# Interface chemistry of a minibinder designed against Mini-ribonuclease 3

Target, Mini-ribonuclease 3 from Bacillota: MNSMNPENYSPAAWAYVGDAYYELAMRLLTLQDGPKKMSVLHKETARFVRASFQALASHSIENMLSEEEREILRRGRNTKSGHIPKSASPTEYRLSTGVEGLIGYLYLTGREERAIEILKAMRGCKEEE

Starting minibinder, 93 residues: GKKEAKKLAKEVLKAISKMKRFKKILKFYKELAKREKDDGRDFLIVNLAHLLSKNKKYKGVTQKDGSEIFEKAIKKLGVKTVMEIAEKFAKEN

Structure prediction before any mutation:
């Protein structure tokens, strides 16, 4: 697993991995905040995995990314996809796929600590007016 | 057509131009667009859509709906025209 080279895979494959890892990591971070009722855990997980949240939050992390990480994010954004879920606009889907691509890439290269740092920053993003 | 797209864009931009974050969104778009044109466009769409979905005049418009509205406006009119309209209303408030 640590010997994988993600450049042997498409950016869509990075997002495929990142979709799962992003949700797992967000659930774990929510648990680390302290004990909560299951209804609160599910509600917070649903919020953080929603494409609209990922799209808004993706711009909040731009300034913390390295040049390499920005390029990886852009390659995930620009990957072609067959079907956009009904819950997302085309733009929201592209931005969310970019985030998942970056998170997946970091996971595949053994940089889980960096992925968590980025996800913590995203959790601080406000969805306010 | 272009006429209808422009009329709708004016209507929605005028309504959201009164909201707190409107001027900040335009400023940050300009900063982003200098570095990455496509990133600026996507930022503008998503953040204006967020304001529209929170605007009292447009109850029932989701963030997804708003994103589609601004995507279409930019496709039909170009981002330059949308920004000219947005900046005009920003100055009026």

The site is largely helical, comprising target residues from S52 to R77 and from P90 to L95, together with the target's K86–S89 loop and its acidic tail, E127–E129. The binder faces it with helices 2, 3 and 4. All structures and effects described here come from computational assessment of the interface, and none has been measured in the laboratory.

Each candidate is built on, and compared with, the best design so far, called the baseline. Residues belong to the binder unless marked as the target's.

## The helical face and the target's K86–S89 loop

The first candidate combines E36R and D42V, and it scores far below the baseline. D42, on helix 3, forms a salt bridge with target R94 and rests against target T91 and L95, while the loop residue E36 just reaches target R74. The candidate cannot be placed reliably, so its contacts are unknown. Valine cannot keep the salt bridge, and arginine brings positive charge toward a target arginine; either could contribute.

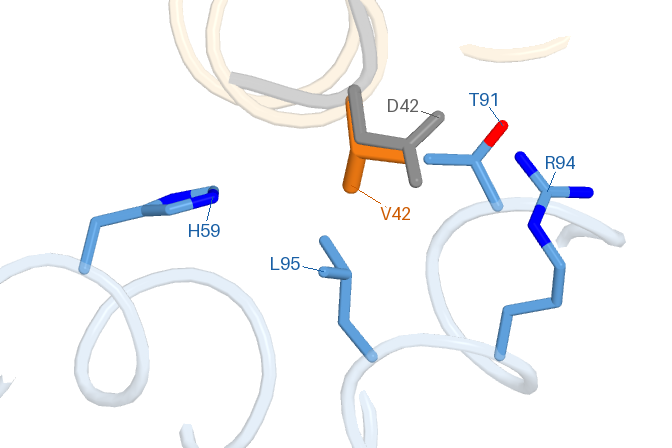
D42V near target H59, T91, R94 and L95, overlaid on the baseline pose, with the old side chain in gray, the new one in orange and target residues in blue. Throughout, dashed lines are the polar contacts of just the one model drawn; the text follows the consensus of the predictions, so the two can differ.

With Q63N and K64L, the modelled interface deteriorates sharply. Both positions lie on helix 4, where Q63 contacts target L56 and K64 lies along the target's K86–S89 loop. No dependable binding mode emerges. Asparagine shortens the reach of position 63, and leucine may be a poor partner for a mostly polar loop, but the effects cannot be separated.

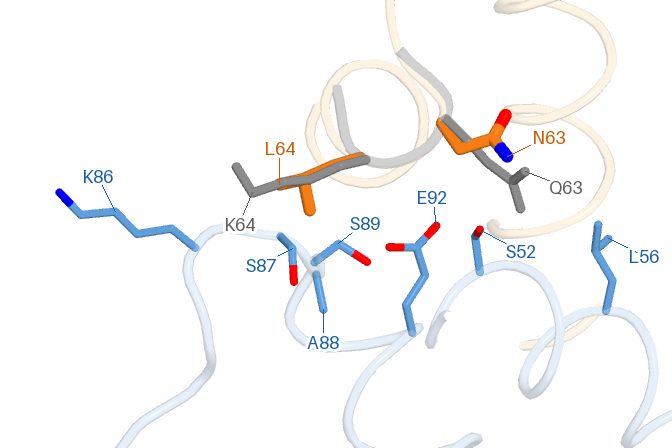
K64L and Q63N overlaid on the baseline pose, with target S52, L56, K86–S89 and E92.

Pairing E36I with K64H also makes the modelled interaction much weaker. Isoleucine removes the negative charge near target R74, and histidine replaces the flexible lysine along the target loop with a shorter, mostly neutral ring. Lost charge or reach is a plausible cause, although the complex is too uncertain to show it.

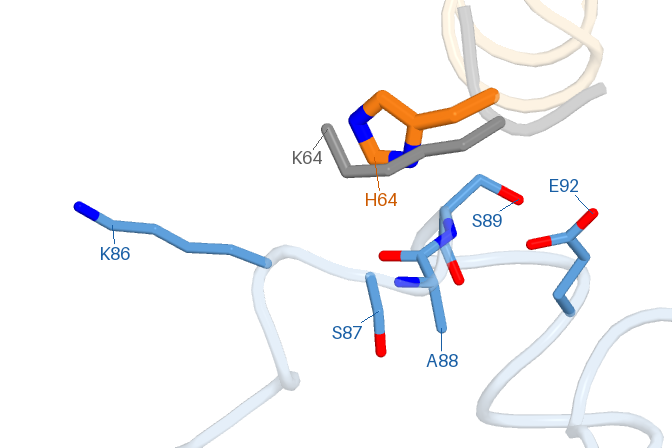
K64H beside target K86–S89 and E92.

The candidate carrying F43N, Q63Y and K64N falls far below the baseline. F43, on helix 3, lies against target H59, and asparagine gives up that aromatic surface. The other edits add bulk beside target L56 and shorten the side chain along the target loop. Without a trustworthy pose, none can be singled out.

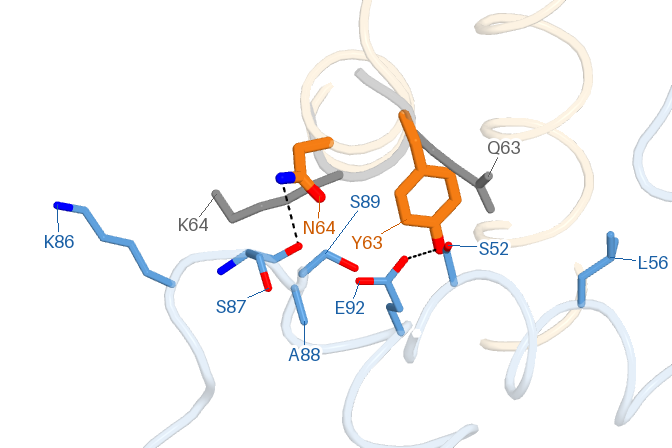
K64N and Q63Y with target S52, L56, K86–S89 and E92.

D42S, V46W and E71G together cause a large deterioration of the modelled interface. V46, on helix 3, sits among target A55, L56 and L95, where tryptophan may not fit. E71, on helix 4, hydrogen-bonds to the backbone and side chain of target T91, and glycine removes its carboxylate while tending to destabilize helices. Serine also forfeits the charge opposite target R94. The binder's position is unresolved, and any of these changes could be responsible.

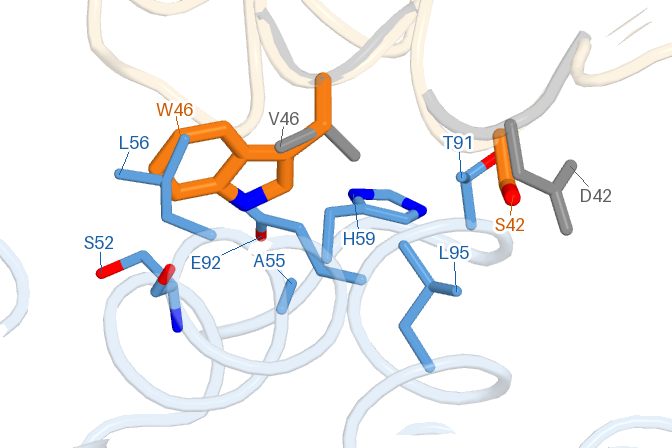
V46W and D42S overlaid on the baseline pose, near target A55, L56, H59, T91 and L95.

I45L with K64M scores far below the baseline. I45, on helix 3, contacts target T91, and leucine alters its branching. Methionine keeps much of lysine's length beside the target loop but lacks its charge. Although both edits look mild, no reliable complex results, which hints that shape at position 45 or the amino group at position 64 matters.

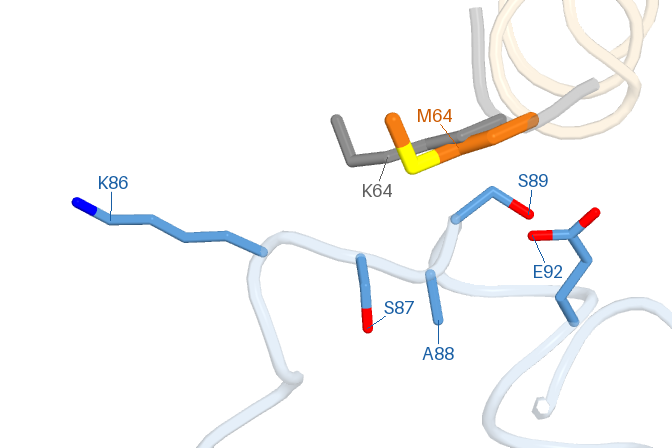
K64M alongside target K86–S89 and E92.

## Charged and polar contacts around target E62, T91 and R94

R35E alone makes the modelled interaction far weaker. R35, on helix 2, forms a salt bridge with target E62 while lying close to the like-charged target R70. Glutamate might in principle suit that arginine, yet the candidate has no well-defined placement. The likely reading is that attraction to target E62 matters more than repulsion from target R70.

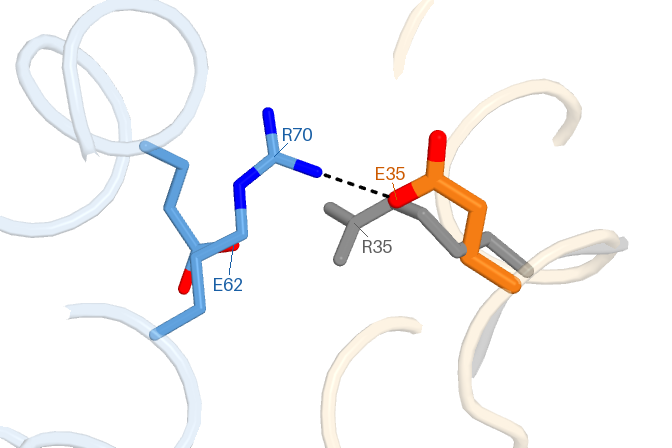
R35E with target E62 and R70.

Another single charge reversal, K64E, scores below the baseline. The lysine's contacts with target K86–S89 give way to an uncertain arrangement. An acid may be unwelcome with target E92 nearby, or glutamate may simply follow the loop less well. This candidate shows that position 64 is sensitive on its own.

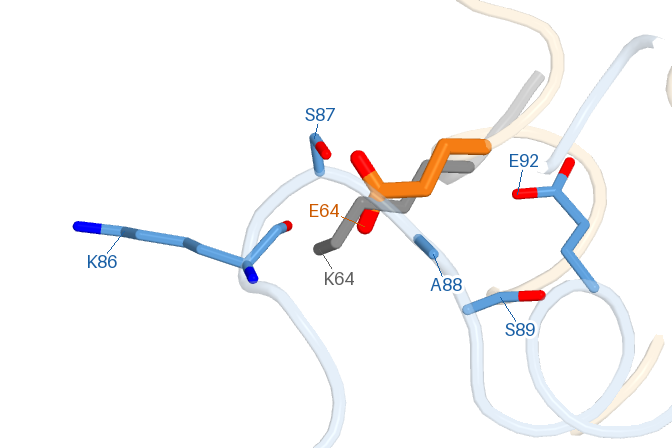
K64E next to target K86–S89 and E92.

When E36F, E68D and E71R are combined, the modelled interface deteriorates greatly. E36 and the helix 4 residue E68 only graze target R74 and S89, respectively, whereas E71 hydrogen-bonds to target T91. Arginine's side chain cannot accept hydrogen bonds as glutamate's does, making E71R a reasonable suspect, but there is no credible pose to confirm this.

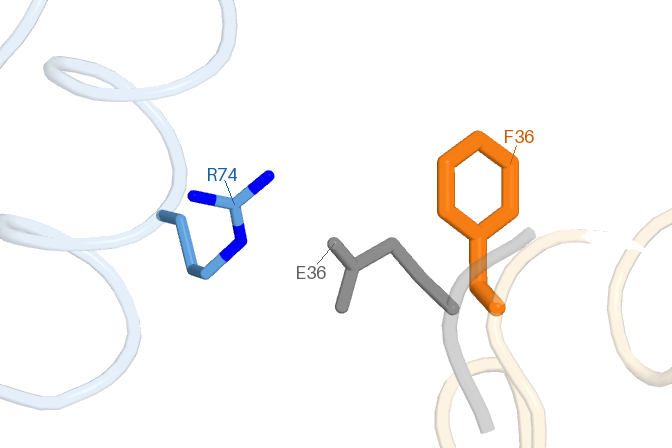
E36F overlaid on the baseline pose, near target R74.

E68N leaves the modelled interaction essentially unchanged and is not carried forward. Glutamate brushes target S89, and asparagine makes similarly faint contact with target S89 and P90. K64 trades its packing against target K86 for a hydrogen bond to that residue's backbone, E71 loses its packing against target T91, and D39 is no longer close to target E62. Position 68 appears peripheral, with a dispensable charge.

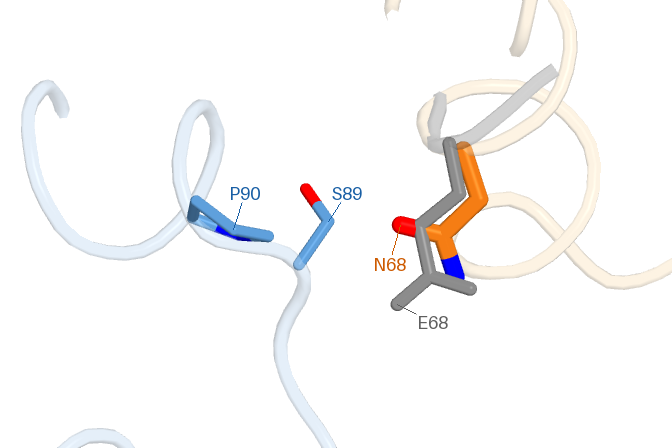
E68N beside target S89 and P90.

The pair D42N and K64Y ranks far below the baseline. Asparagine preserves the size of D42 but not the charge that pairs with target R94, and tyrosine puts a broad ring where lysine follows the target loop. The prediction settles on no convincing geometry, so the share of each edit is unknown.

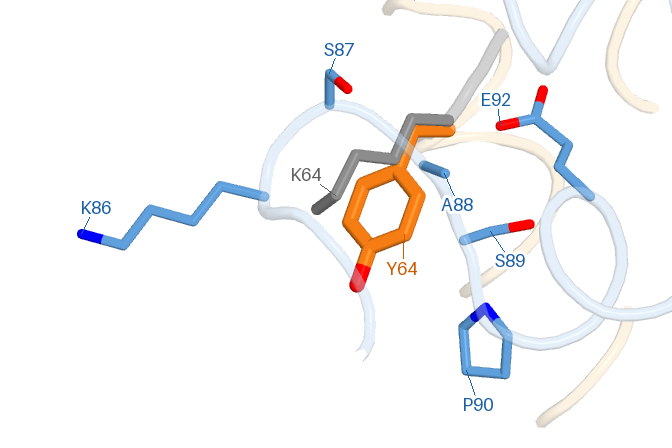
K64Y overlaid on the baseline pose, with target K86–P90 and E92.

With E71Q alone, the modelled interaction gets weaker. Glutamine has nearly the shape of the glutamate that hydrogen-bonds to target T91, yet the binder's placement becomes doubtful. Target T91 lies at the start of a helix, where exposed backbone NH groups generally favor a carboxylate. A need for a charged acceptor would also fit the earlier candidates containing E71G and E71R.

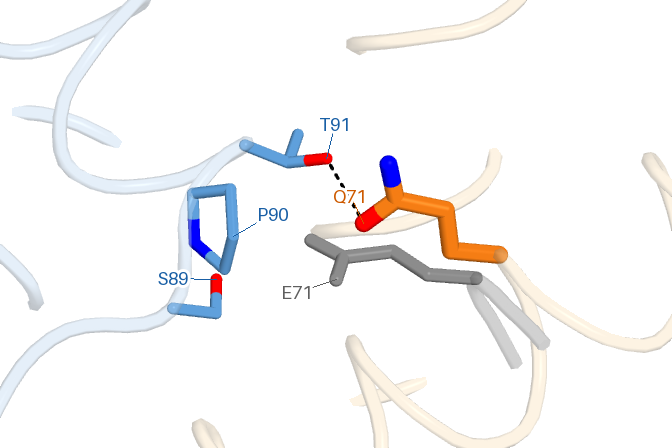
E71Q with target S89, P90 and T91.

I45T scores about level with the baseline, which remains the starting design. Threonine, branched like isoleucine, keeps the contact with target T91. Elsewhere, Q63 gains a hydrogen bond to target E92, and H50 loses one to the backbone of target E128. Position 45 apparently need not be wholly hydrophobic.

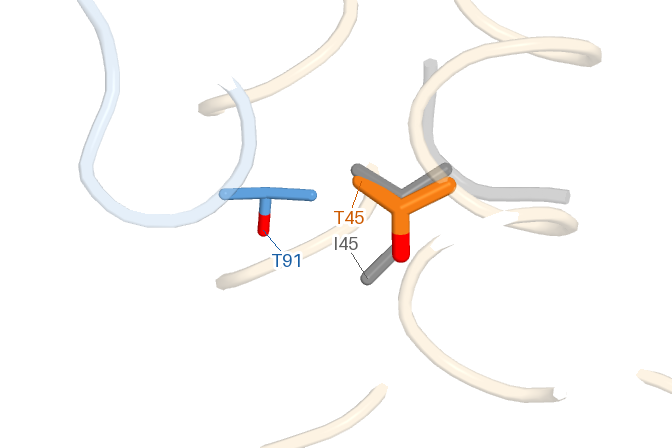
I45T against target T91.

Combining D42N with K54R weakens the modelled interaction. K54, on helix 3, touches target E129, and arginine retains its charge, whereas asparagine neutralizes the partner of target R94. The new contacts cannot be assigned. The lost salt bridge is the likelier cause, consistent with the other candidates edited at position 42, though none of them changes D42 alone.

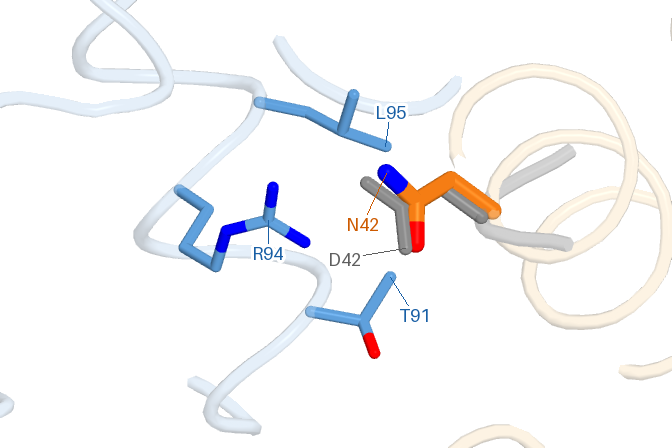
D42N among target T91, R94 and L95.

## The target's acidic tail and the surface around its H59

H50R improves the modelled interface and becomes part of the baseline. On helix 3, H50 contacts target L56 and E127 and hydrogen-bonds to the backbone of target E128. Arginine keeps the packing, hydrogen-bonds to the backbone of target E127 instead, and adds a salt bridge to that glutamate. Q63 also gains a hydrogen bond to target E92, but that bond appears with I45T without a net benefit. The improvement therefore probably comes from placing a long, positively charged side chain beside the acidic tail.

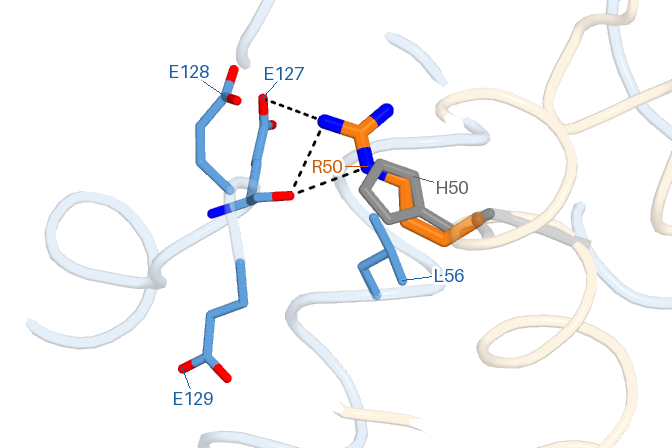
H50R with target L56 and E127–E129.

Adding F43Y and V46I gives a candidate that scores above the baseline, and both edits are kept. Where F43 meets only target H59, tyrosine also reaches target S58, E62 and L95. Isoleucine retains valine's contacts with target A55 and L95 and exchanges target L56 for target E92. F28 now touches target H59, and D42 gains a salt bridge with target R77, while K64 loses its packing against target K86 and E71 a hydrogen bond to target S89. Slightly larger side chains seem to fill the middle of the site better, although neither edit can take the credit alone.

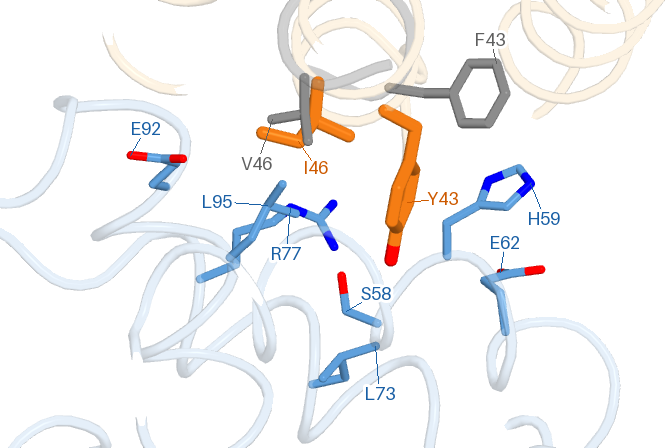
V46I and F43Y with target S58, H59, E62, E92 and L95.

With F28R, D39F and Q63K, the modelled interaction gets stronger, and this candidate becomes the baseline. D39, on helix 3, has no stable target contact in the preceding baseline. Phenylalanine there nestles among target H59, E62, L73, R77 and L95, and its backbone hydrogen-bonds to target H59. On helix 2, R28 replaces the packing of F28 against target H59 with a hydrogen bond to that residue's backbone. K63 only skims target S52 and E92, giving up the hydrogen bonds that Q63 makes to them.

The surrounding contacts shift as well. L32 comes to rest on target H59 and E62, E36 takes over from D42 in the salt bridge with target R77, and Y43 leaves target S58. Burial of the F39 ring against leucines and the nonpolar parts of charged side chains is the most plausible source of the gain, but no candidate isolates it.

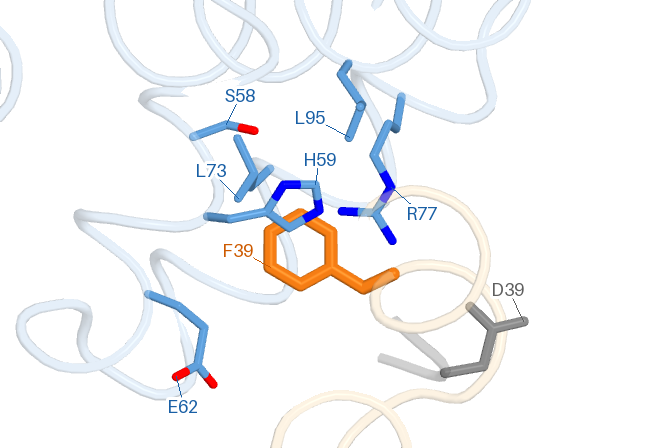
D39F with target H59, E62, L73, R77 and L95, the previous binder overlaid on the new pose.

R21D, D42Y and I46F together score far below this baseline and are discarded. R21, on helix 2, contacts target E129, so aspartate would set one acid against another. Tyrosine removes the charge facing target R94. I46 by now fits among target A55, H59, T91 and L95, where phenylalanine, like tryptophan earlier, may be too bulky. The complex cannot be modelled with confidence, so these explanations remain tentative.

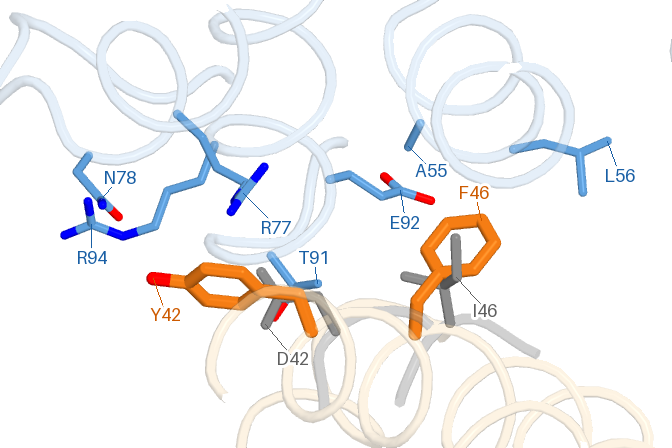
I46F and D42Y near target A55, L56, R77, T91, E92 and R94.

## The interface as a whole

The best design carries F28R, D39F, F43Y, V46I, H50R and Q63K. It scores far above the starting design, and its interface is predicted with confidence.

Final sequence: GKKEAKKLAKEVLKAISKMKRFKKILKRYKELAKREKDFGRDYLIINLARLLSKNKKYKGVTKKDGSEIFEKAIKKLGVKTVMEIAEKFAKEN

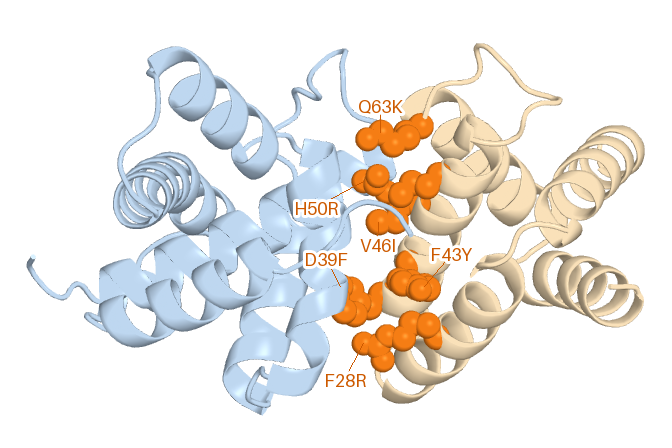
The final complex, with the target in pale blue, the binder in pale orange and side chains that differ from the start as orange spheres.

At the centre of the site, the predictions favor close packing around target H59 and L95, with aromatic rings at positions 39 and 43 and a medium-sized branched aliphatic residue at position 46. In the final model, F39 covers the broad patch extending to target L73 and R77, while Y43, L32 and R28 gather around target H59. The support for the edits here comes from combinations, so their individual contributions are uncertain.

Around this centre, the predictions favor charges matched to their surroundings. Single edits support arginine at position 35 opposite target E62, lysine at position 64 along the target's K86–S89 loop, and glutamate at position 71 at target T91. They also support arginine at position 50, which in the final model rests on target L56 and hydrogen-bonds to the backbones of target S52 and E127, without its earlier salt bridge. Acids at positions 42 and 36, facing target R94 and R77 respectively, appear worth keeping on less direct evidence. Position 45 tolerates threonine and position 68 asparagine.

The predictions argue against reversing the charge of R35 or K64 and against neutralizing E71. Less conclusively, they also disfavor replacing D42, making position 64 neutral, or placing a large aromatic ring at position 46.